# Reading a minibinder's interface with a YciI family protein

The target is a YciI family protein from Pseudonocardia, and the sequence used here may represent a single domain of it.

Target sequence: MEFVLTIVGDDDAYRALDEETGKEMYAGHIAFMDEAKAAGVAIPYSAELAPPSTARTLGADGTVTDGPFAETKEQLGGFYVLEVGTIDEAVEWARKIPLLPSDRIEVRPAK

The starting design is an 81-residue minibinder: SSNARLLSYILRILEKRTGKQLMENPEGIDIVFSFFIEDADDDDQEIIDLYDALRKATDDDEIERLFQQLKKAVKERLAAQ

Co-folded model of the target and the binder:
């Protein structure tokens, strides 16, 4: 079963990271993906997203506006798709992802 | 400091693999080592030298020997933090 792990956080806090902390965060994501691979947990897709300012939003009426849909400080920063048996397993894997204090991970089953 | 965190991530990778498995797909750990080397001090030099030797090794027995030496050195360095 596939679960989407959505990483949401304060974009300003992420951009304010010093280089050392940024490298540690990236190294932590590498370690997470390596650990999943070693355990036979598939990660079919993942991405770190470009800044929210690069987004375009398409409305149901076909209009396109600049920027992300949500006008909050908490923005989608990236995601993983994990293949595991249960949502509890997916949450246990999500604990291994490095997070800033403002980050949250939403775990949702894919249909 | 920052090297302690990077060492912990290196150890997480090493603990889940054999030397052969690691050298079949070294791209991730190569990146983490590149960060580690940038801030390394004299006490980290053994780890750097072991990883360099491991990356150059082609014999399976030497790969596994160097891999076990590297894992031990990382554990000892981390425990000393």
């Amino acid at each position: 079963m596939e679960f989407v792990l959505t990483i949401v956080g304060d974009d300003d806090a992420y951009r304010a990271l010093d280089e050392e902390t940024g490298k540690e965060m990236y190294a932590g994501h590498i370690a997470f993906m390596d650990e999943a691979k070693a355990a036979g947990v598939a990660i079919p897709y993942s991405a770190e997203l470009a800044p929210p300012s690069t987004a375009r939003t398409l409305g149901a009426d076909g209009t396109v506006t600049d920027g992300p849909f949500a006008e909050t400080k908490e923005q989608l920063g990236g995601f993983y798709v994990l293949e595991v048996g249960t949502i509890d397993e997916a949450v246990e894997w999500a604990r291994k992802i490095p997070l800033l204090p403002s980050d949250r991970i939403e775990v949702r089953p894919a249909k | 400091s920052s090297n302690a965190r990077l060492l912990s991530y290196i150890l997480r990778i090493l603990e889940k693999r054999t030397g052969k498995q690691l050298m079949e797909n070294p791209e991730g750990i190569d990146i983490v080592f590149s960060f580690f080397i940038e801030d390394a001090d004299d006490d980290d030099q053994e780890i750097i030298d072991l990883y360099d030797a491991l990356r150059k090794a082609t014999d399976d027995d030497e790969i596994e020997r160097l891999f076990q030496q590297l894992k031990k050195a990382v554990k000892e360095r981390l425990a000393a933090q």

The site is mostly helical, running from target E20 to A38, with K96 and the loop residue P98 nearby. It combines small residues (A27, G28, A31), larger hydrophobic ones (Y26, I30) and charged ones (K23, E24, D34, E35, K37). The binder faces it with helix 1, the following loop and helix 3.

All structures and binding effects described here come from a predictive model, not from laboratory measurement. Each variant is built on and compared with the template, meaning the best design so far.

## 1. R12H

Given R12H, the model expects greatly diminished binding. In the template, R12 on binder helix 1 forms a salt bridge with target E35. Histidine still touches that glutamate and hydrogen-bonds to it, but is shorter and mostly neutral. A hydrogen bond seems a poor replacement for the charge pair.

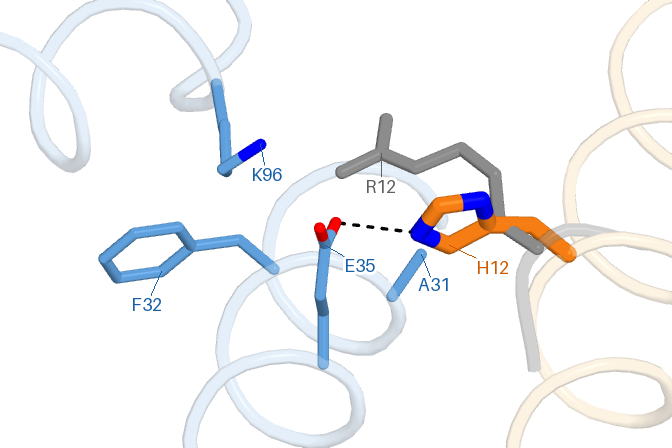
Binder R12H beside target A31, F32, E35 and K96, with the old side chain in gray, the new one in orange and target residues in blue. Here and below, any dashes link polar atoms that lie close in one sampled model; the text counts only contacts that most of the models share.

## 2. L6G

Evaluated computationally, L6G hurts binding badly. L6, on binder helix 1, rests against target E24. The variant cannot be placed reliably on the target, so there are no new contacts to read. Glycine removes the side chain and tends to destabilize helices, and either effect could matter.

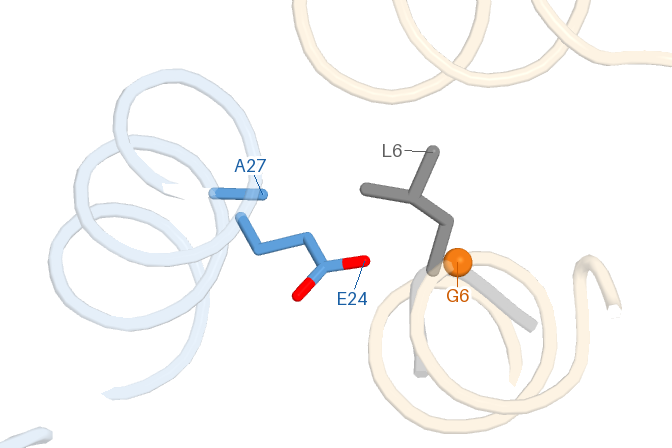
Binder L6G near target E24 and A27, with the variant laid onto the earlier design's pose.

## 3. R12M

For R12M, predicted affinity falls far below the template's. Methionine is long and flexible like arginine, but uncharged. It settles against target A31, and the salt bridge to target E35 disappears. Together with histidine, this suggests that position 12 needs a positive charge as well as reach.

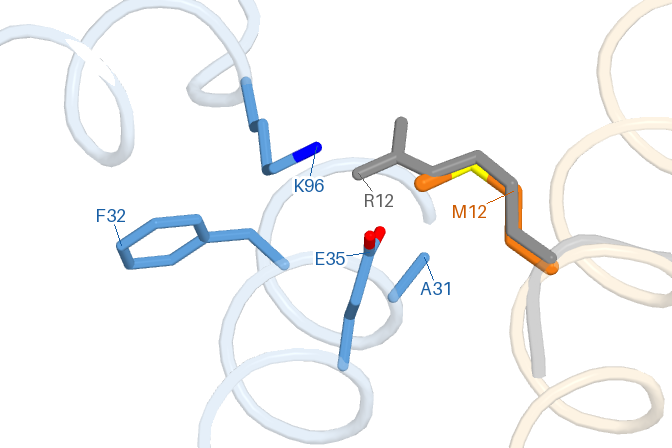
Binder R12M with target A31, F32, E35 and K96.

## 4. F35D

Following F35D, the binder is predicted to bind much more weakly. F35, on binder helix 3, lies against target K23 and Y26, where its ring can cover the lysine's hydrocarbon stem and meet the tyrosine. Short, charged aspartate offers little such surface, a plausible reason why no dependable binding arrangement emerges.

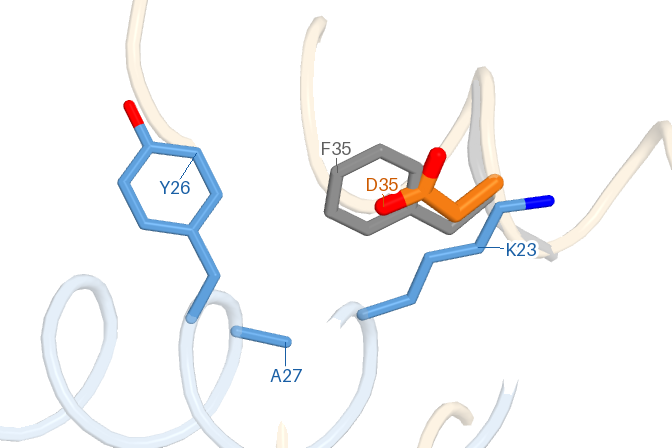
Binder F35D with target K23, Y26 and A27.

## 5. I31K

Under I31K, modelled binding is impaired. I31, on binder helix 3, contacts target Y26 and I30, and lysine keeps both partners. The cost may come from placing a charge on a hydrophobic patch, or from trading a compact side chain for a long, flexible one.

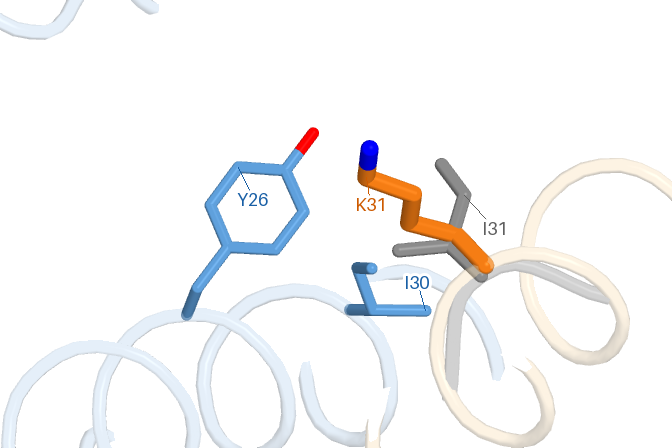
Binder I31K against target Y26 and I30.

## 6. R5K and R17A

With R5K and R17A, the binder is expected to bind more tightly. On binder helix 1, K5 leans on target E24 as R5 does. In the loop, binder R17 pairs with target D34 but also sits near the like-charged target K37. Alanine gives up both interactions and only grazes target A38.

Relief of repulsion could outweigh the lost salt bridge, although neither substitution can be credited separately. Both enter the template.

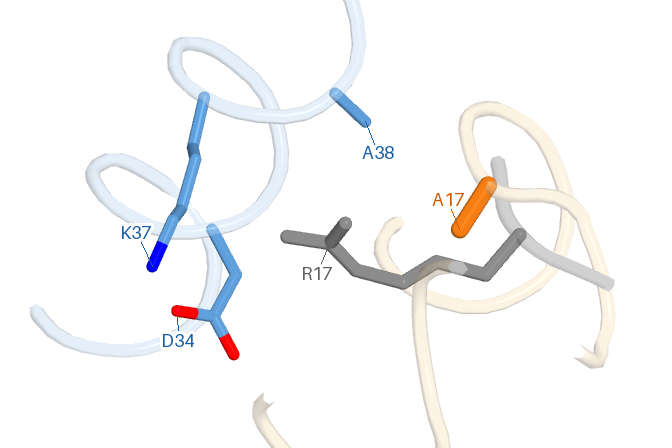
Binder R17A with target D34, K37 and A38.

## 7. A17Y

Given A17Y, the model expects diminished binding. Where the binder's loop alanine just reaches target A38, tyrosine lies against both A38 and D34. The added contact does not explain the decline, and it shows that touching more of the target need not help. The template keeps A17.

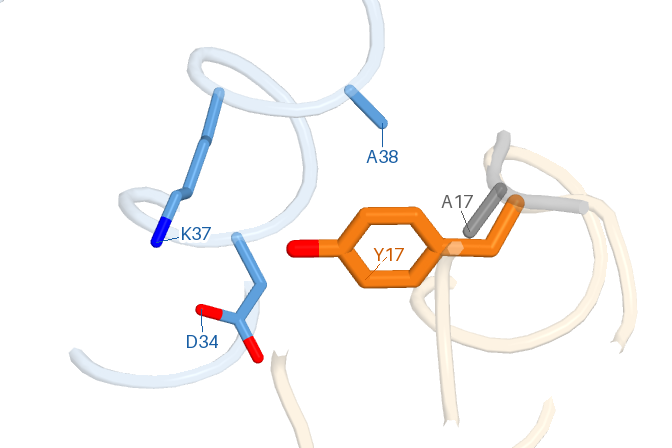
Binder A17Y with target D34, K37 and A38.

## 8. F35E

When F35E is modelled, it hurts binding severely. Glutamate on binder helix 3 still touches target K23 but loses the phenylalanine's contact with target Y26. An acid beside a lysine looks attractive, yet no salt bridge appears. The ring's broad nonpolar surface probably serves this spot better.

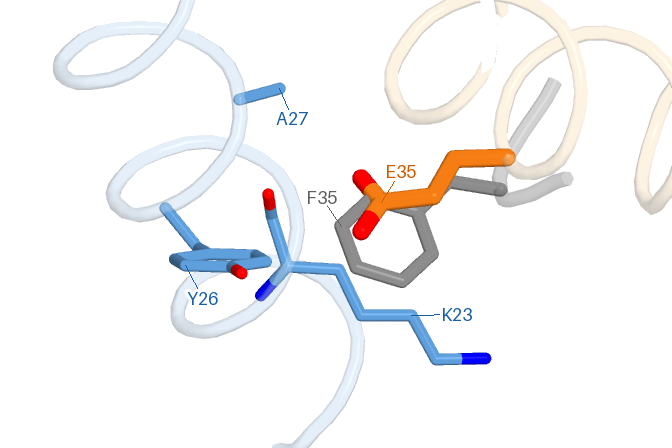
Binder F35E with target K23, Y26 and A27.

## 9. L6A and R12Q

For L6A with R12Q, computed affinity drops far below the template's. Here binder L6 contacts target E24, while binder R12 pairs with target E35 and hydrogen-bonds to the backbone of target K96. The variant has no trustworthy bound position.

Alanine suits a helix but shortens the side chain, and glutamine is polar but uncharged. Both positions have been sensitive before, and the blame cannot be divided.

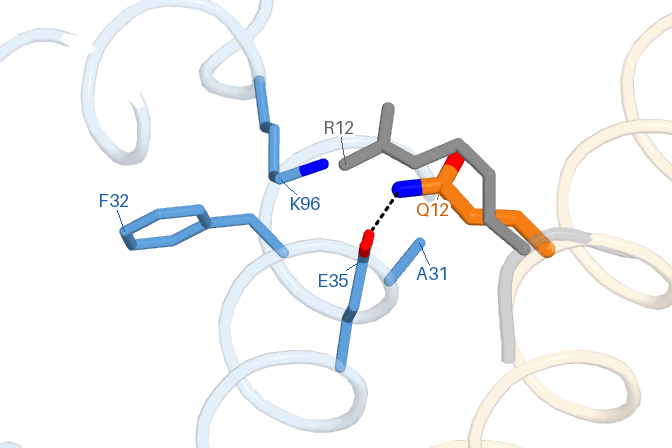
Binder R12Q with target A31, F32, E35 and K96.

## 10. I31F

Following I31F, the binder is predicted to bind far more weakly. Phenylalanine touches target Y26 and I30, just as isoleucine does, so the contacts give no explanation. Since lysine also fares poorly, this position on binder helix 3 may favor a compact shape, with hydrophobicity alone being insufficient.

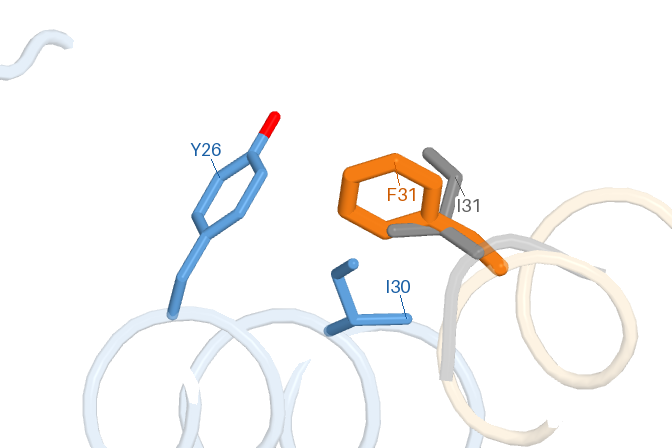
Binder I31F against target Y26 and I30.

## 11. G28D

Under G28D, predicted binding is heavily impaired. The binder's G28, on helix 3, only brushes target I30 and D34. Aspartate presses on both and brings its negative charge close to that of D34, while binder I13 loses its own contact with D34. Crowding and repulsion are both plausible causes.

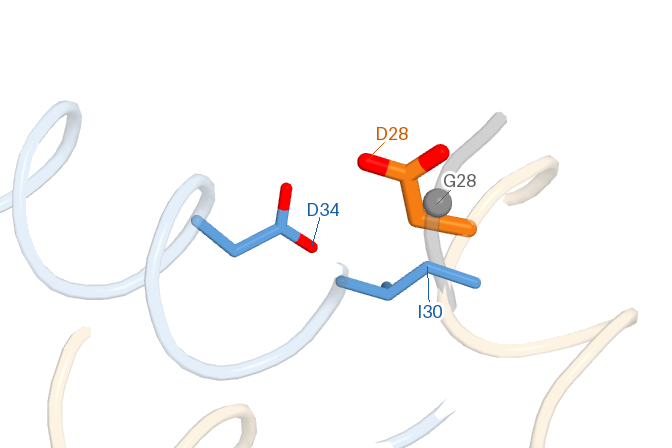
Binder G28D beside target I30 and D34.

## 12. Y9M

With Y9M, the binder is expected to bind much less tightly. Y9, on binder helix 1, covers target A27, G28 and A31, whose small size leaves a shallow surface suited to a flat ring. Methionine reaches the same residues but presumably fits them less well.

Nearby contacts also shift. Binder S2 meets target E20 and binder K5 forms a salt bridge with target E24, while binder L6 loses contact with E24. The gains evidently do not compensate.

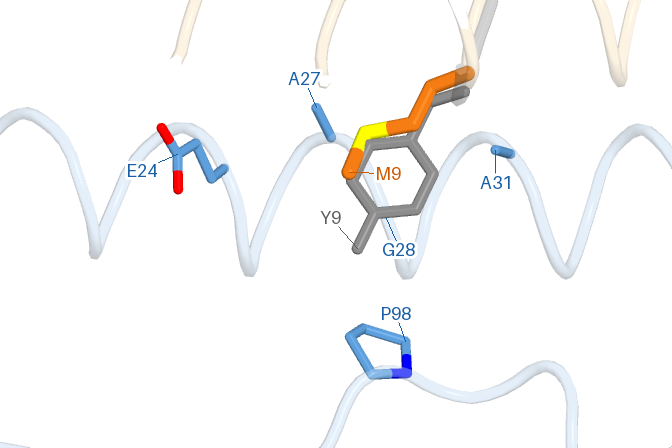
Binder Y9M with target E24, A27, G28, A31 and P98.

## 13. A17E and E38S

Given A17E and E38S, the model expects sharply diminished binding. In the binder's loop, glutamate trades alanine's light touch on target A38 for contact with the like-charged target D34. On helix 3, binder E38's salt bridge to target K23 becomes a hydrogen bond from serine. Both changes look electrostatically unfavorable, but their shares are unknown.

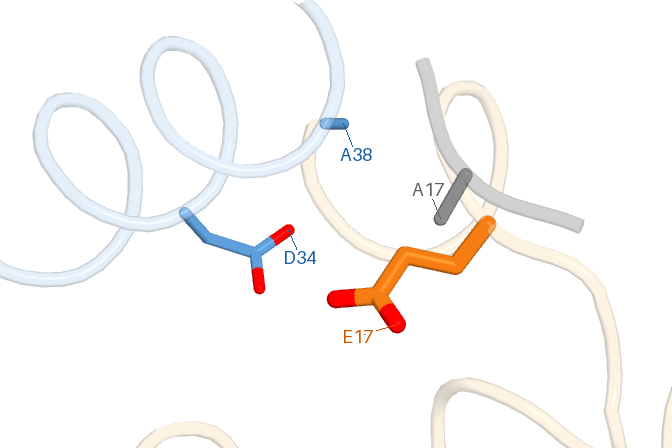
Binder A17E with target D34 and A38.

## 14. G28Y

Evaluated in the model, G28Y hurts binding greatly. Unlike the binder's glycine, tyrosine bears on target I30, M33 and D34. Elsewhere, binder K16 loses contact with target E35, and binder E38 approaches the like-charged target E19.

A neutral ring and an acid both do badly here, so charge cannot be the whole story. Glycine probably lets helix 3 sit close to the target.

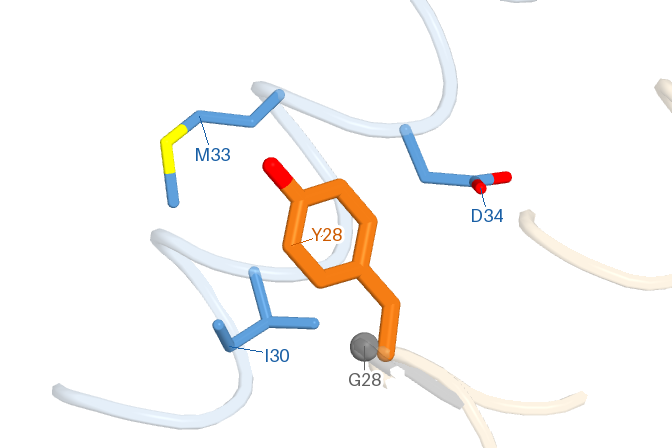
Binder G28Y beside target I30, M33 and D34.

## 15. K16A

For K16A, predicted affinity improves over the template. K16, on binder helix 1, touches target E35 without forming a salt bridge. Alanine keeps that contact, and binder R12 now rests against E35 as well as pairing with it. Removing the lysine may let the arginine settle better, and alanine also favors helices. K16A joins the template.

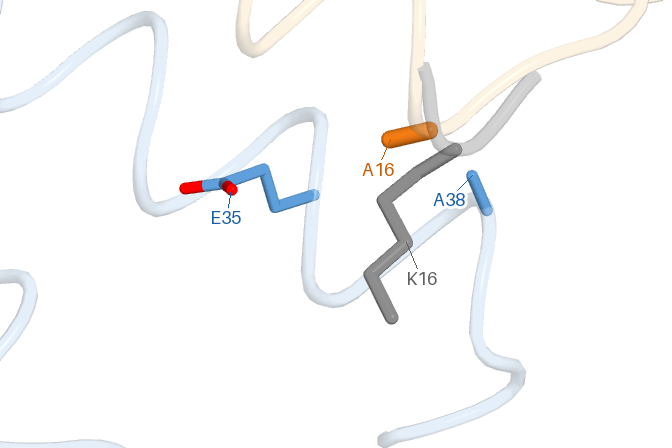
Binder K16A with target E35 and A38.

## 16. I31T

Following I31T, the binder is predicted to bind about as strongly as before. Threonine keeps the contact with target I30 and loses the one with target Y26, which thus appears dispensable for this residue. Like isoleucine, and unlike lysine or phenylalanine, threonine is compact and branches near the backbone, supporting the idea that shape matters. The template retains I31.

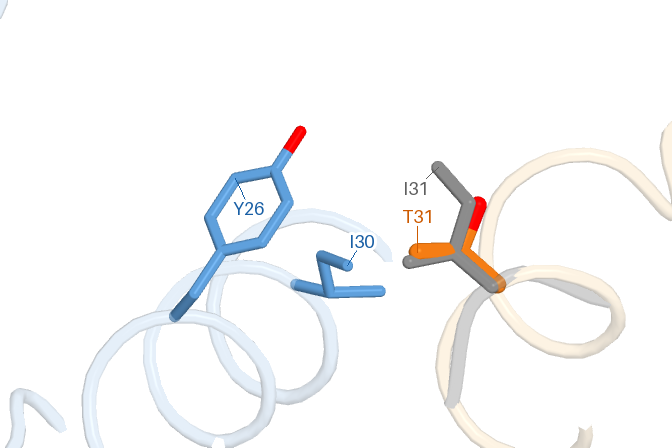
Binder I31T with target Y26 and I30.

## 17. F35E

Under F35E, now combined with A16, modelled binding is impaired. The binder's glutamate again holds on to target K23 and loses target Y26. Binder N25 gains contact with target K37, and binder D39 is no longer close to the like-charged target E20. The penalty is milder than in variant 8, but these changes apparently cannot replace the ring.

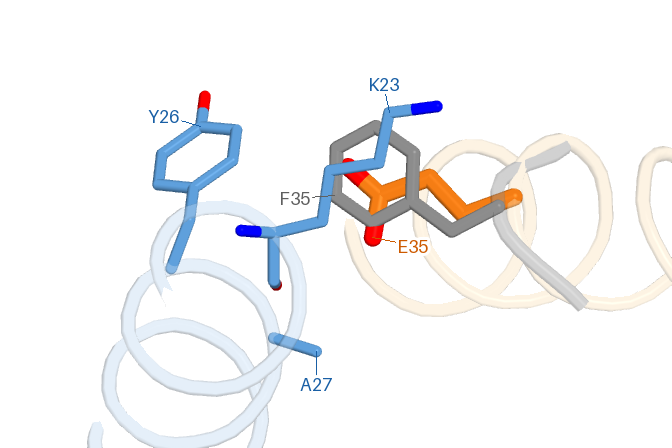
Binder F35E, in the A16 template, with target K23, Y26 and A27.

## 18. A17Y

With A17Y on the current template, the binder is expected to bind more tightly. Tyrosine again extends alanine's faint contact with target A38 into packing against D34 and A38, and this time it also hydrogen-bonds to D34. Binder R12 gains contact with target A31, and binder N25 with target K37.

The only sequence difference from variant 7 is K16A. The smaller neighbor may allow the tyrosine a better orientation, so a substitution's value depends on its surroundings. Y17 is carried forward.

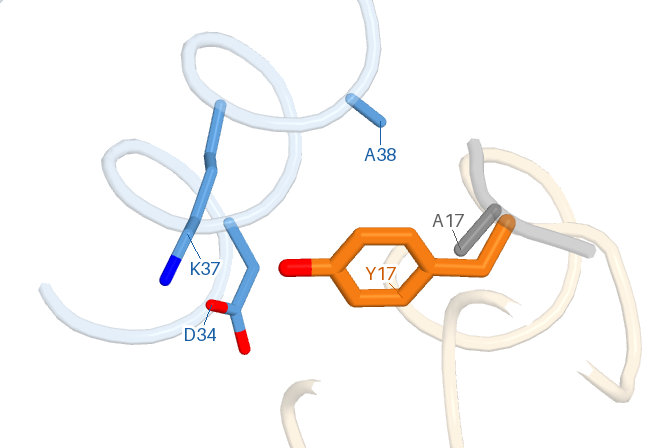
Binder A17Y, in the A16 template, with target D34, K37 and A38.

## 19. Y9F and F35V

Given Y9F and F35V, the model expects greatly diminished binding. Binder F9 lacks tyrosine's hydroxyl but still covers target A27, G28 and A31. Binder V35 keeps target K23 and loses Y26. In addition, binder R12 loses contact with target A31, and binder Y17 loses its hydrogen bond to target D34.

The missing Y26 contact echoes F35E, but neither substitution is tested alone, so the hydroxyl may matter too.

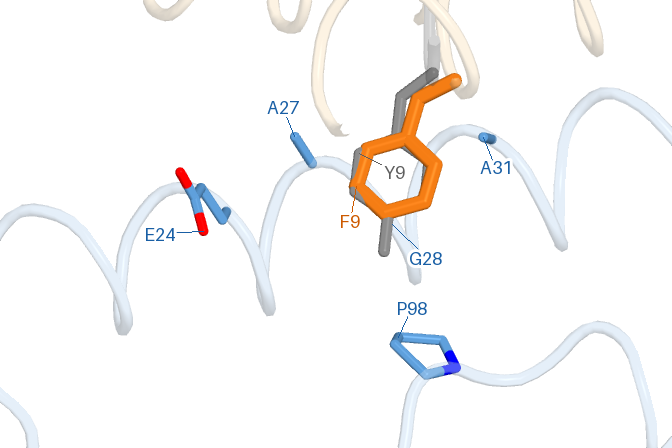
Binder Y9F with target E24, A27, G28, A31 and P98.

## The resulting design

The best design overall is variant 18, which differs from the start by R5K, K16A and R17Y. It is predicted to bind far better than the starting design, and its interface is modelled with confidence.

Final sequence: SSNAKLLSYILRILEAYTGKQLMENPEGIDIVFSFFIEDADDDDQEIIDLYDALRKATDDDEIERLFQQLKKAVKERLAAQ

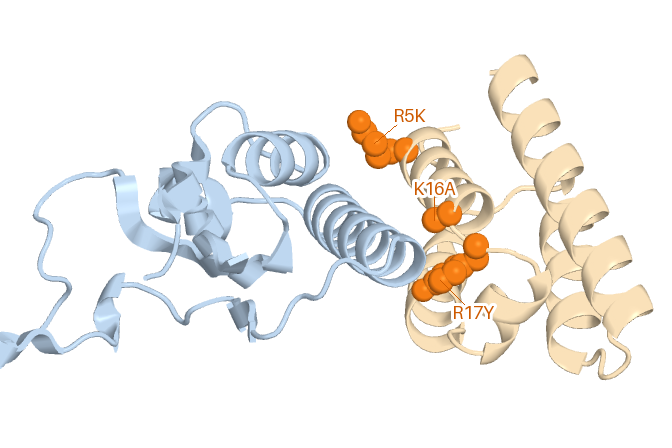
The whole final complex, with the target in pale blue, the binder in pale orange and side chains that differ from the start as orange spheres.

## What this target wants from a binder

On binder helix 1, the predictions favor arginine at 12 to pair with target E35 and reach the K96 backbone, tyrosine at 9 over the shallow A27, G28 and A31 surface, and leucine at 6 against E24. Alanine is preferred to lysine at binder position 16. With that alanine in place, tyrosine at 17 helps, hydrogen-bonding to target D34.

On binder helix 3, they favor phenylalanine at 35 across target K23 and Y26, a compact branched residue such as isoleucine or threonine at 31 against target I30, and glycine at 28. Binder E38's salt bridge to target K23 seems worth keeping, though it is never changed alone. Binder I13 and V32 also pack into the interface, but their preferences are untested.

The predictions argue against acids near target D34, added bulk at binder positions 28 and 31, removing the charge at 12, and replacing the rings at 9 or 35. Side chains that suit the local shape and charge fare better than those that merely add contact.